User: A tryptophan sits on a loop of my target, a CoA-binding domain-containing protein from unclassified Marinobacterium, just after a run of acidic residues. How does this nanobody meet it?

Target: MLDKILNAFRNSKWRGSSFIIVGIDFVEHQLAQALLERGGKIIAFIDDEPWSHKTEMLGAPLRYPSEIEALAQRHDVQAVVTFNQRAELLPDECIQQLSSMNIPTVQMDPNLSLEEQLNTISSTLASYEQK

Starting nanobody: QVQLVESGGGLVQAGGSLRLSCAASGRTSGIFAMAWFRQAPGKEREFVAAVIKYAEPAYADSVKGRFTISRDNAKNTVFLQMNSLKPEDTAVYYCAARVRITSGNDYTYELYWGQGTQVTVSS

Reply: The binder's Ala33, Ala35, Phe37 and Phe47 gather around that tryptophan, Trp51. Its CDR3 arginines, Arg98 and Arg100, pair with target aspartates. Numbering runs sequentially along each chain, without an antibody scheme. All structures and effects on binding here come from evaluating modelled interfaces, so none is measured.

User: With that design as the reference, what does Ala55Arg in CDR2 do?

Reply: It is predicted to impair binding severely. Ala55 only grazes the target's Thr55, Glu56 and Met57, and with arginine the model finds no reliable pose. The long side chain may not fit, even with an acid nearby.

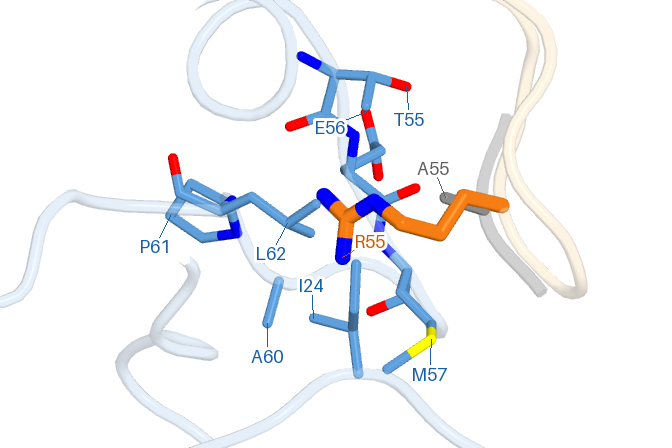
Ala55Arg laid onto the reference pose near target Thr55, Glu56 and Met57, with the old side chain gray, the new one orange and target residues blue. Dashes in these pictures mark polar contacts in a single prediction; the discussion ignores those that don't recur across predictions.

User: And Tyr107Arg in CDR3?

Reply: Predicted affinity rises. Tyrosine rests against the target's Gln85 and Arg86, whereas arginine forms salt bridges with Asp25 and Glu28 and a backbone hydrogen bond to Asn84. The binder's Tyr54 and Tyr109 lose their packing on target Met57 and Arg86, respectively. A positive charge suits those acids, though removing the ring could also explain the gain. This becomes the reference.

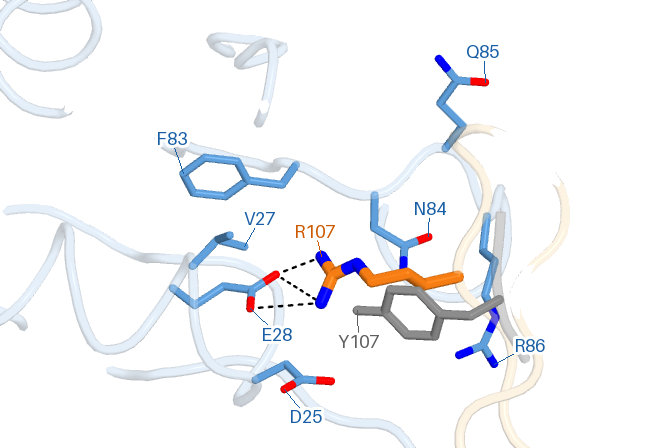
Tyr107Arg with target Asp25, Glu28, Asn84, Gln85 and Arg86.

User: What about Phe32Leu in CDR1?

Reply: The design is much more likely to bind, by the model, and the edit is carried forward. Both side chains pack against the target's Ile24 and Asp25, so the contacts don't explain the gain. Perhaps the smaller, branched leucine fits more comfortably.

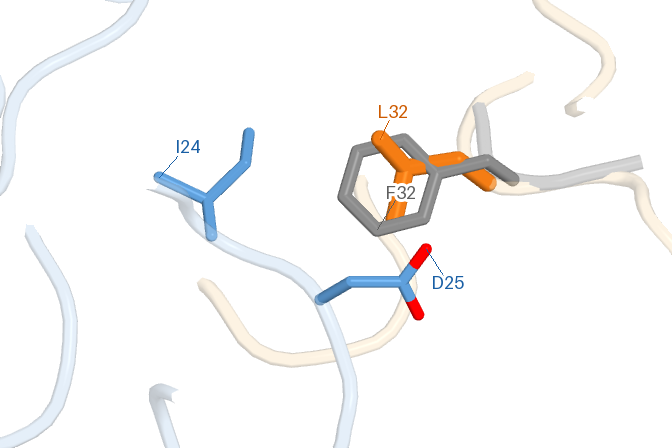
Phe32Leu beside target Ile24 and Asp25.

User: How does Tyr54Phe in CDR2 fare?

Reply: Predicted affinity hardly moves, and the reference keeps tyrosine. Either ring lies against the target's Asp25, Phe26 and His29, which suggests the hydroxyl adds little.

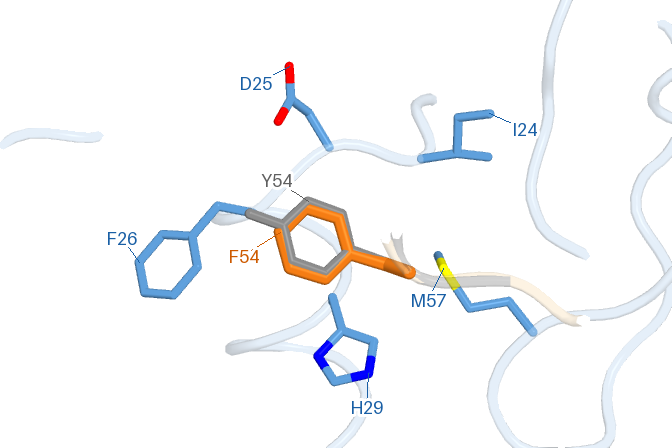
Tyr54Phe beside target Asp25, Phe26 and His29.

User: What happens with Asp106Tyr in CDR3?

Reply: Predicted affinity falls sharply, so the edit is dropped. Aspartate brushes the target's Asn84 and Arg86, while tyrosine finds no lasting partner. The binder's Asn105 loses its backbone hydrogen bond and packing with target Gln85, and Arg107 loses its salt bridge to Asp25, although Arg98 gains one to Glu49. The bulky ring may unsettle this stretch of CDR3.

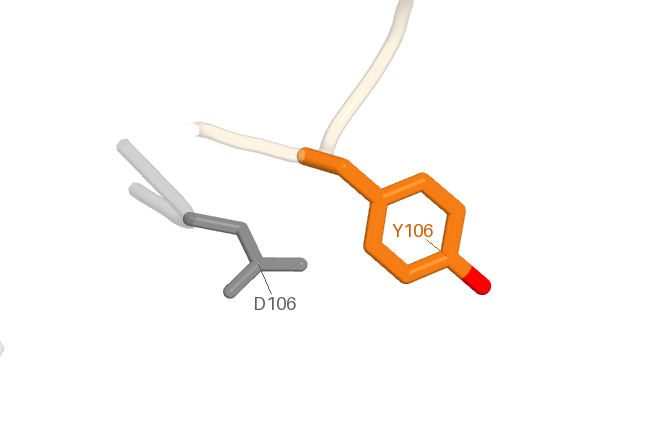
Asp106Tyr with the old binder laid onto the new pose, and no target residue close enough to draw.

User: And Leu32Met in CDR1?

Reply: This makes the design far less likely to bind, by the model, and leucine stays. Methionine still touches the target's Asp25 but loses Ile24. Since phenylalanine also trails leucine, hydrophobicity alone seems insufficient, and a compact, branched shape probably matters.

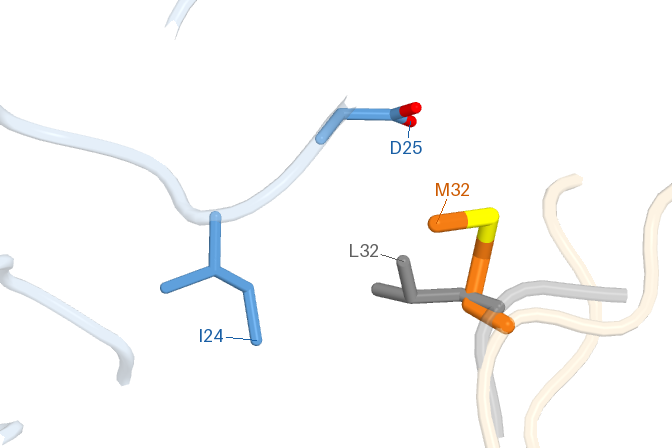
Leu32Met beside target Ile24 and Asp25.

User: What does Leu111Arg in CDR3 do?

Reply: It is predicted to improve binding and joins the reference. Leucine scarcely reaches the target's Glu49, but arginine forms a salt bridge with it, a plausible source of the gain. The surroundings shift too: the binder's Phe37 moves from target Trp51 to Pro50, Phe47 adds Pro50, Ala58 adds Trp51, and Arg98 gives up its salt bridge to Asp48.

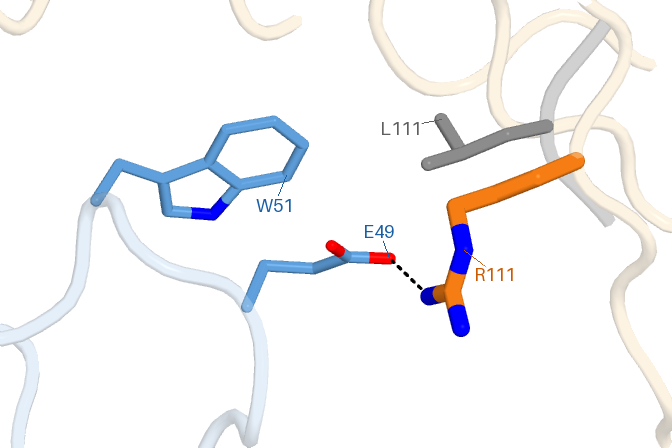
Leu111Arg with target Glu49 and Trp51.

User: How about Tyr59Pro in CDR2?

Reply: The model predicts a steep fall in affinity, so tyrosine remains. It only skims the target's Lys54, and proline makes no stable contact. The binder's Pro57 loses its backbone hydrogen bond to target Thr55, and Phe37 and Phe47 leave Pro50, although Ala35 regains Trp51 and Arg98 regains Asp48. Proline restricts the backbone and lacks an amide hydrogen, so it may distort this segment.

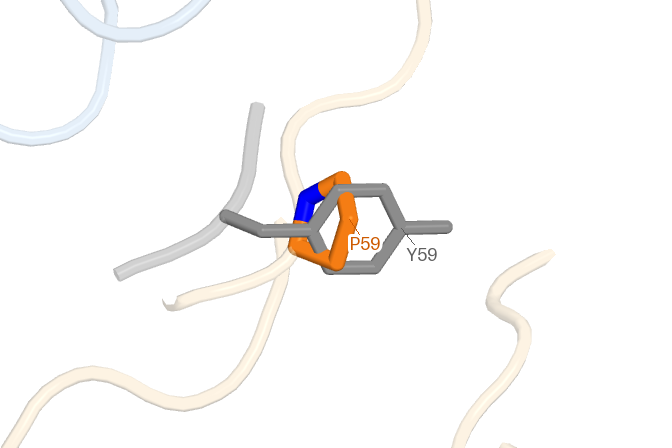
Tyr59Pro, with no target residue close enough to draw.

User: What about Arg107Thr in CDR3?

Reply: The design is about as likely to bind, by the model, and the reference keeps arginine. Threonine packs on the target's Gln85, giving up the salt bridges to Asp25 and Glu28 and the hydrogen bond to Asn84. The binder's Asn105 loses target Gln85 and Pro110, while Tyr109 gains packing on Asp25 and Arg98 pairs with Asp48 but nears the like-charged Arg86. Charge at 107 thus appears dispensable, and the earlier gain may owe something to removing tyrosine.

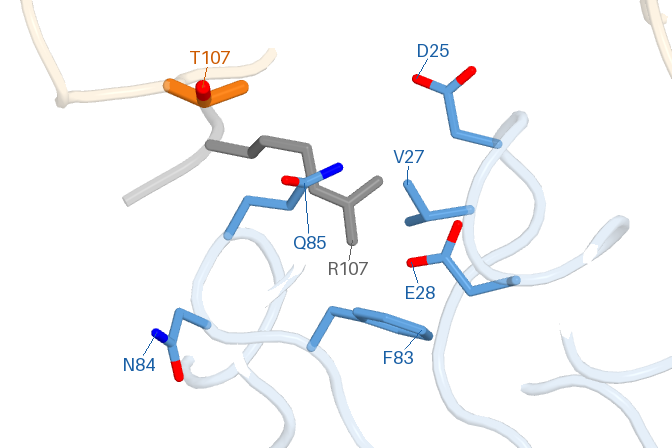
Arg107Thr with target Asp25, Glu28, Asn84 and Gln85.

User: And Ile52Met in CDR2?

Reply: Binding is predicted to be strongly impaired, and the edit is set aside. Isoleucine packs on the target's Trp51; methionine does too and also reaches Thr55. The binder's Ala35 and Phe37 gain Trp51 and its Ala55 gains Leu62, but in CDR3, Asn105 loses target Gln85 and Arg107 loses its hydrogen bond to Asn84. The longer side chain may shift how the binder sits, adding contacts on one side at the other's expense.

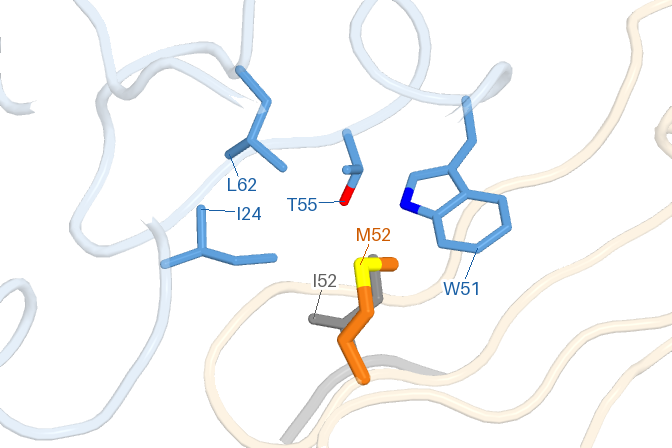
Ile52Met with target Ile24, Trp51, Thr55 and Leu62.

User: What is the effect of Arg100Leu in CDR3?

Reply: Predicted affinity falls, so arginine is retained. Its salt bridge to the target's Asp25 becomes simple packing, and leucine has no way to balance the carboxylate's charge. The binder's Asn105 and Thr108 also lose target Gln85 and Arg86, respectively. The ion pair may help hold CDR3 in place.

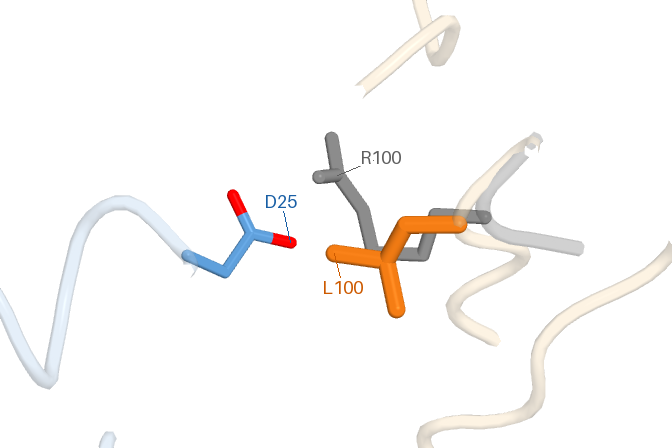
Arg100Leu beside target Asp25.

User: And Arg98Gly, in the same loop?

Reply: By the model, the variant is much less likely to bind, and the reference stands. Arg98 forms salt bridges with the target's Asp47 and Glu49 and packs against Glu49 and Trp51. Glycine leaves only a faint touch on Trp51. The binder's Phe37 regains that ring, but Phe47 loses target Pro50 and Lys54, and Pro57 loses its hydrogen bond to Thr55. Arginine probably supplies both the charge and the bulk this loop needs.

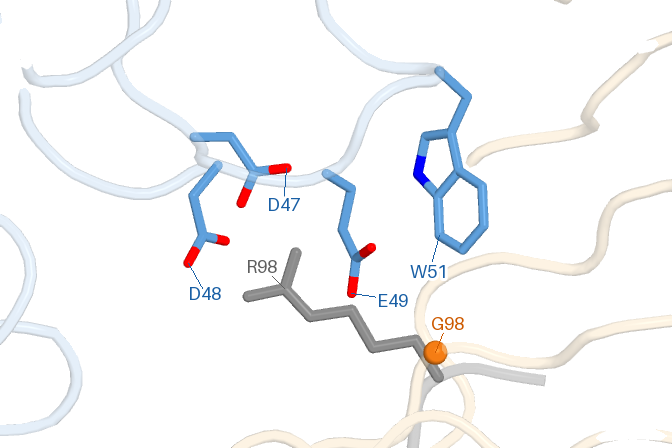
Arg98Gly with target Asp47, Asp48, Glu49 and Trp51.

User: How does Tyr54Lys in CDR2 fare?

Reply: Predicted affinity drops steeply, and the edit is discarded. Tyrosine covers the target's Asp25, Phe26 and His29, whereas lysine yields no dependable pose. Despite the nearby aspartate, a flexible, charged chain seems a poor substitute for a flat ring.

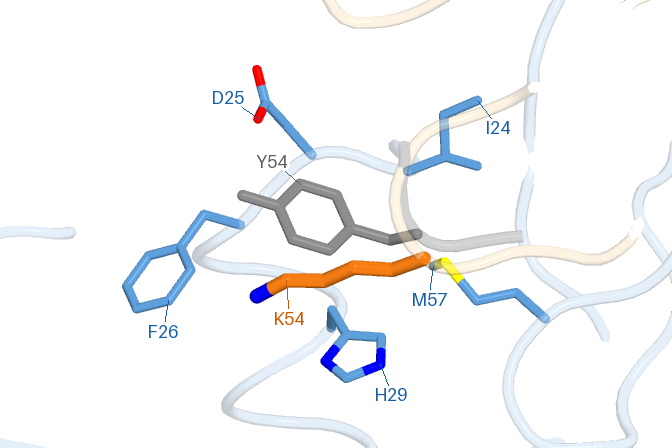
Tyr54Lys laid onto the reference pose near target Asp25, Phe26 and His29.

User: And Tyr54Leu?

Reply: It is predicted to impair binding, though less than lysine, so tyrosine stays. Leucine touches the same target residues, Asp25, Phe26 and His29. However, the binder's Pro57 loses its hydrogen bond to target Thr55, Asn105 loses Gln85, and Arg98 approaches the positive Arg86. With phenylalanine tolerated, the likeliest reading is that this patch prefers an aromatic ring.

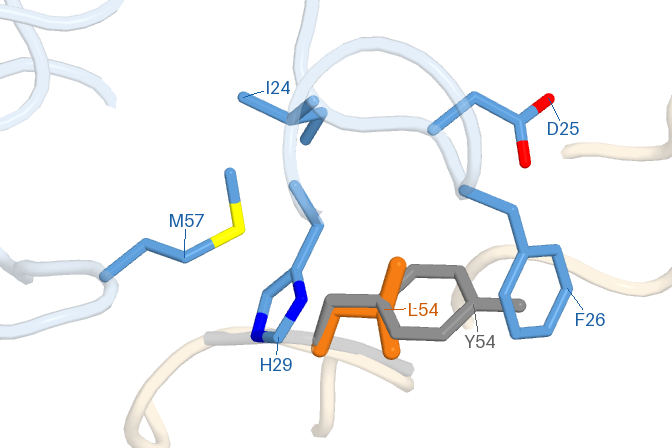
Tyr54Leu beside target Asp25, Phe26 and His29.

User: What does Ala58Gly in CDR2 do?

Reply: The design becomes less likely to bind, by the model, and alanine is kept. It nestles against the target's Trp51, Lys54 and Thr55, while glycine only grazes the latter two. The binder's Ile52 slips from target Trp51 to Ser52, and Phe37 and Phe47 lose Pro50, although Ala35 and Phe37 gain Trp51. The methyl group probably fills a small gap, and glycine may also loosen the backbone.

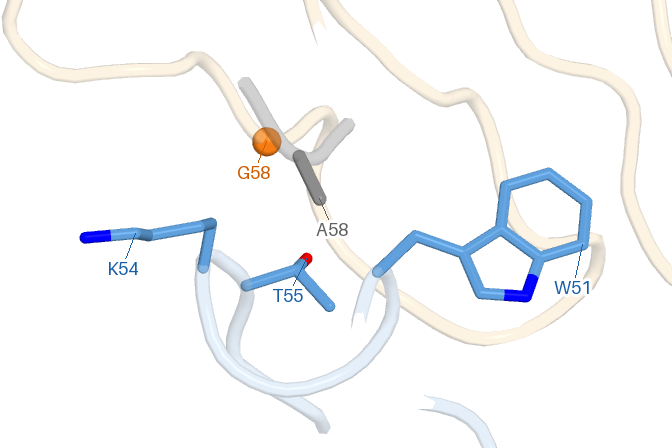
Ala58Gly with target Trp51, Lys54 and Thr55.

User: What about Glu56Asp in CDR2?

Reply: Predicted affinity is essentially unchanged, and the reference keeps glutamate. Both residues make backbone hydrogen bonds with the target's Thr55 and Glu56. Aspartate loses the packing against target Glu56 and sits close to its negative charge, with little apparent cost. The backbone seems to matter more here than side-chain length.

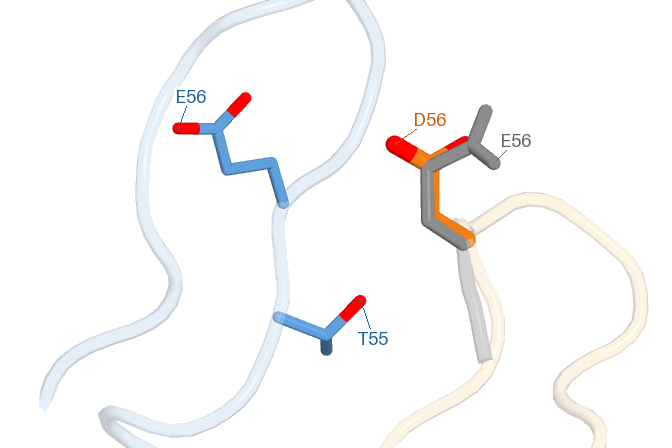
Glu56Asp beside target Thr55 and Glu56.

User: Which design comes out best overall?

Reply: The one carrying Phe32Leu, Tyr107Arg and Leu111Arg. Its predicted affinity is far above that of the starting design, and its modelled interface is confident.

Final nanobody: QVQLVESGGGLVQAGGSLRLSCAASGRTSGILAMAWFRQAPGKEREFVAAVIKYAEPAYADSVKGRFTISRDNAKNTVFLQMNSLKPEDTAVYYCAARVRITSGNDRTYERYWGQGTQVTVSS

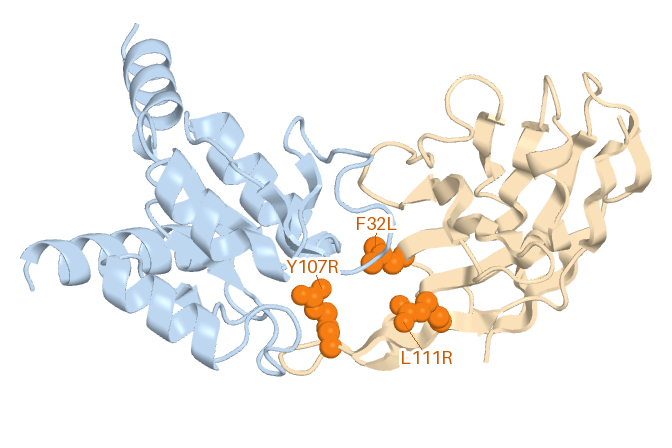
The whole final complex, with the target pale blue, the binder pale orange and the side chains that differ from the start as orange spheres.

User: So what does this target want from a binder?

Reply: The predictions favor positive charges placed against its acidic loops: binder Arg98 at target Asp47 and Glu49, Arg111 at Glu49, and Arg100 at Asp25. Position 107 is more forgiving, with arginine preferred to tyrosine and threonine doing about as well as arginine.

They also favor well-fitted packing. The binder's Ile52 and Ala58 suit target Trp51, with framework Phe37 and Phe47 against the adjacent Pro50. Binder position 32 does best with leucine against Ile24, and position 54 needs an aromatic ring against Phe26 and His29. At binder position 56, either acid preserves the backbone hydrogen bonds.

In the binder, the predictions argue against lysine at 54, arginine at 55, methionine at 32 or 52, glycine at 58, and removing the arginine at 98 or 100. Proline at 59 and tyrosine at 106 are also best avoided: even where a side chain hardly meets the target, changing it can cost its neighbours their contacts.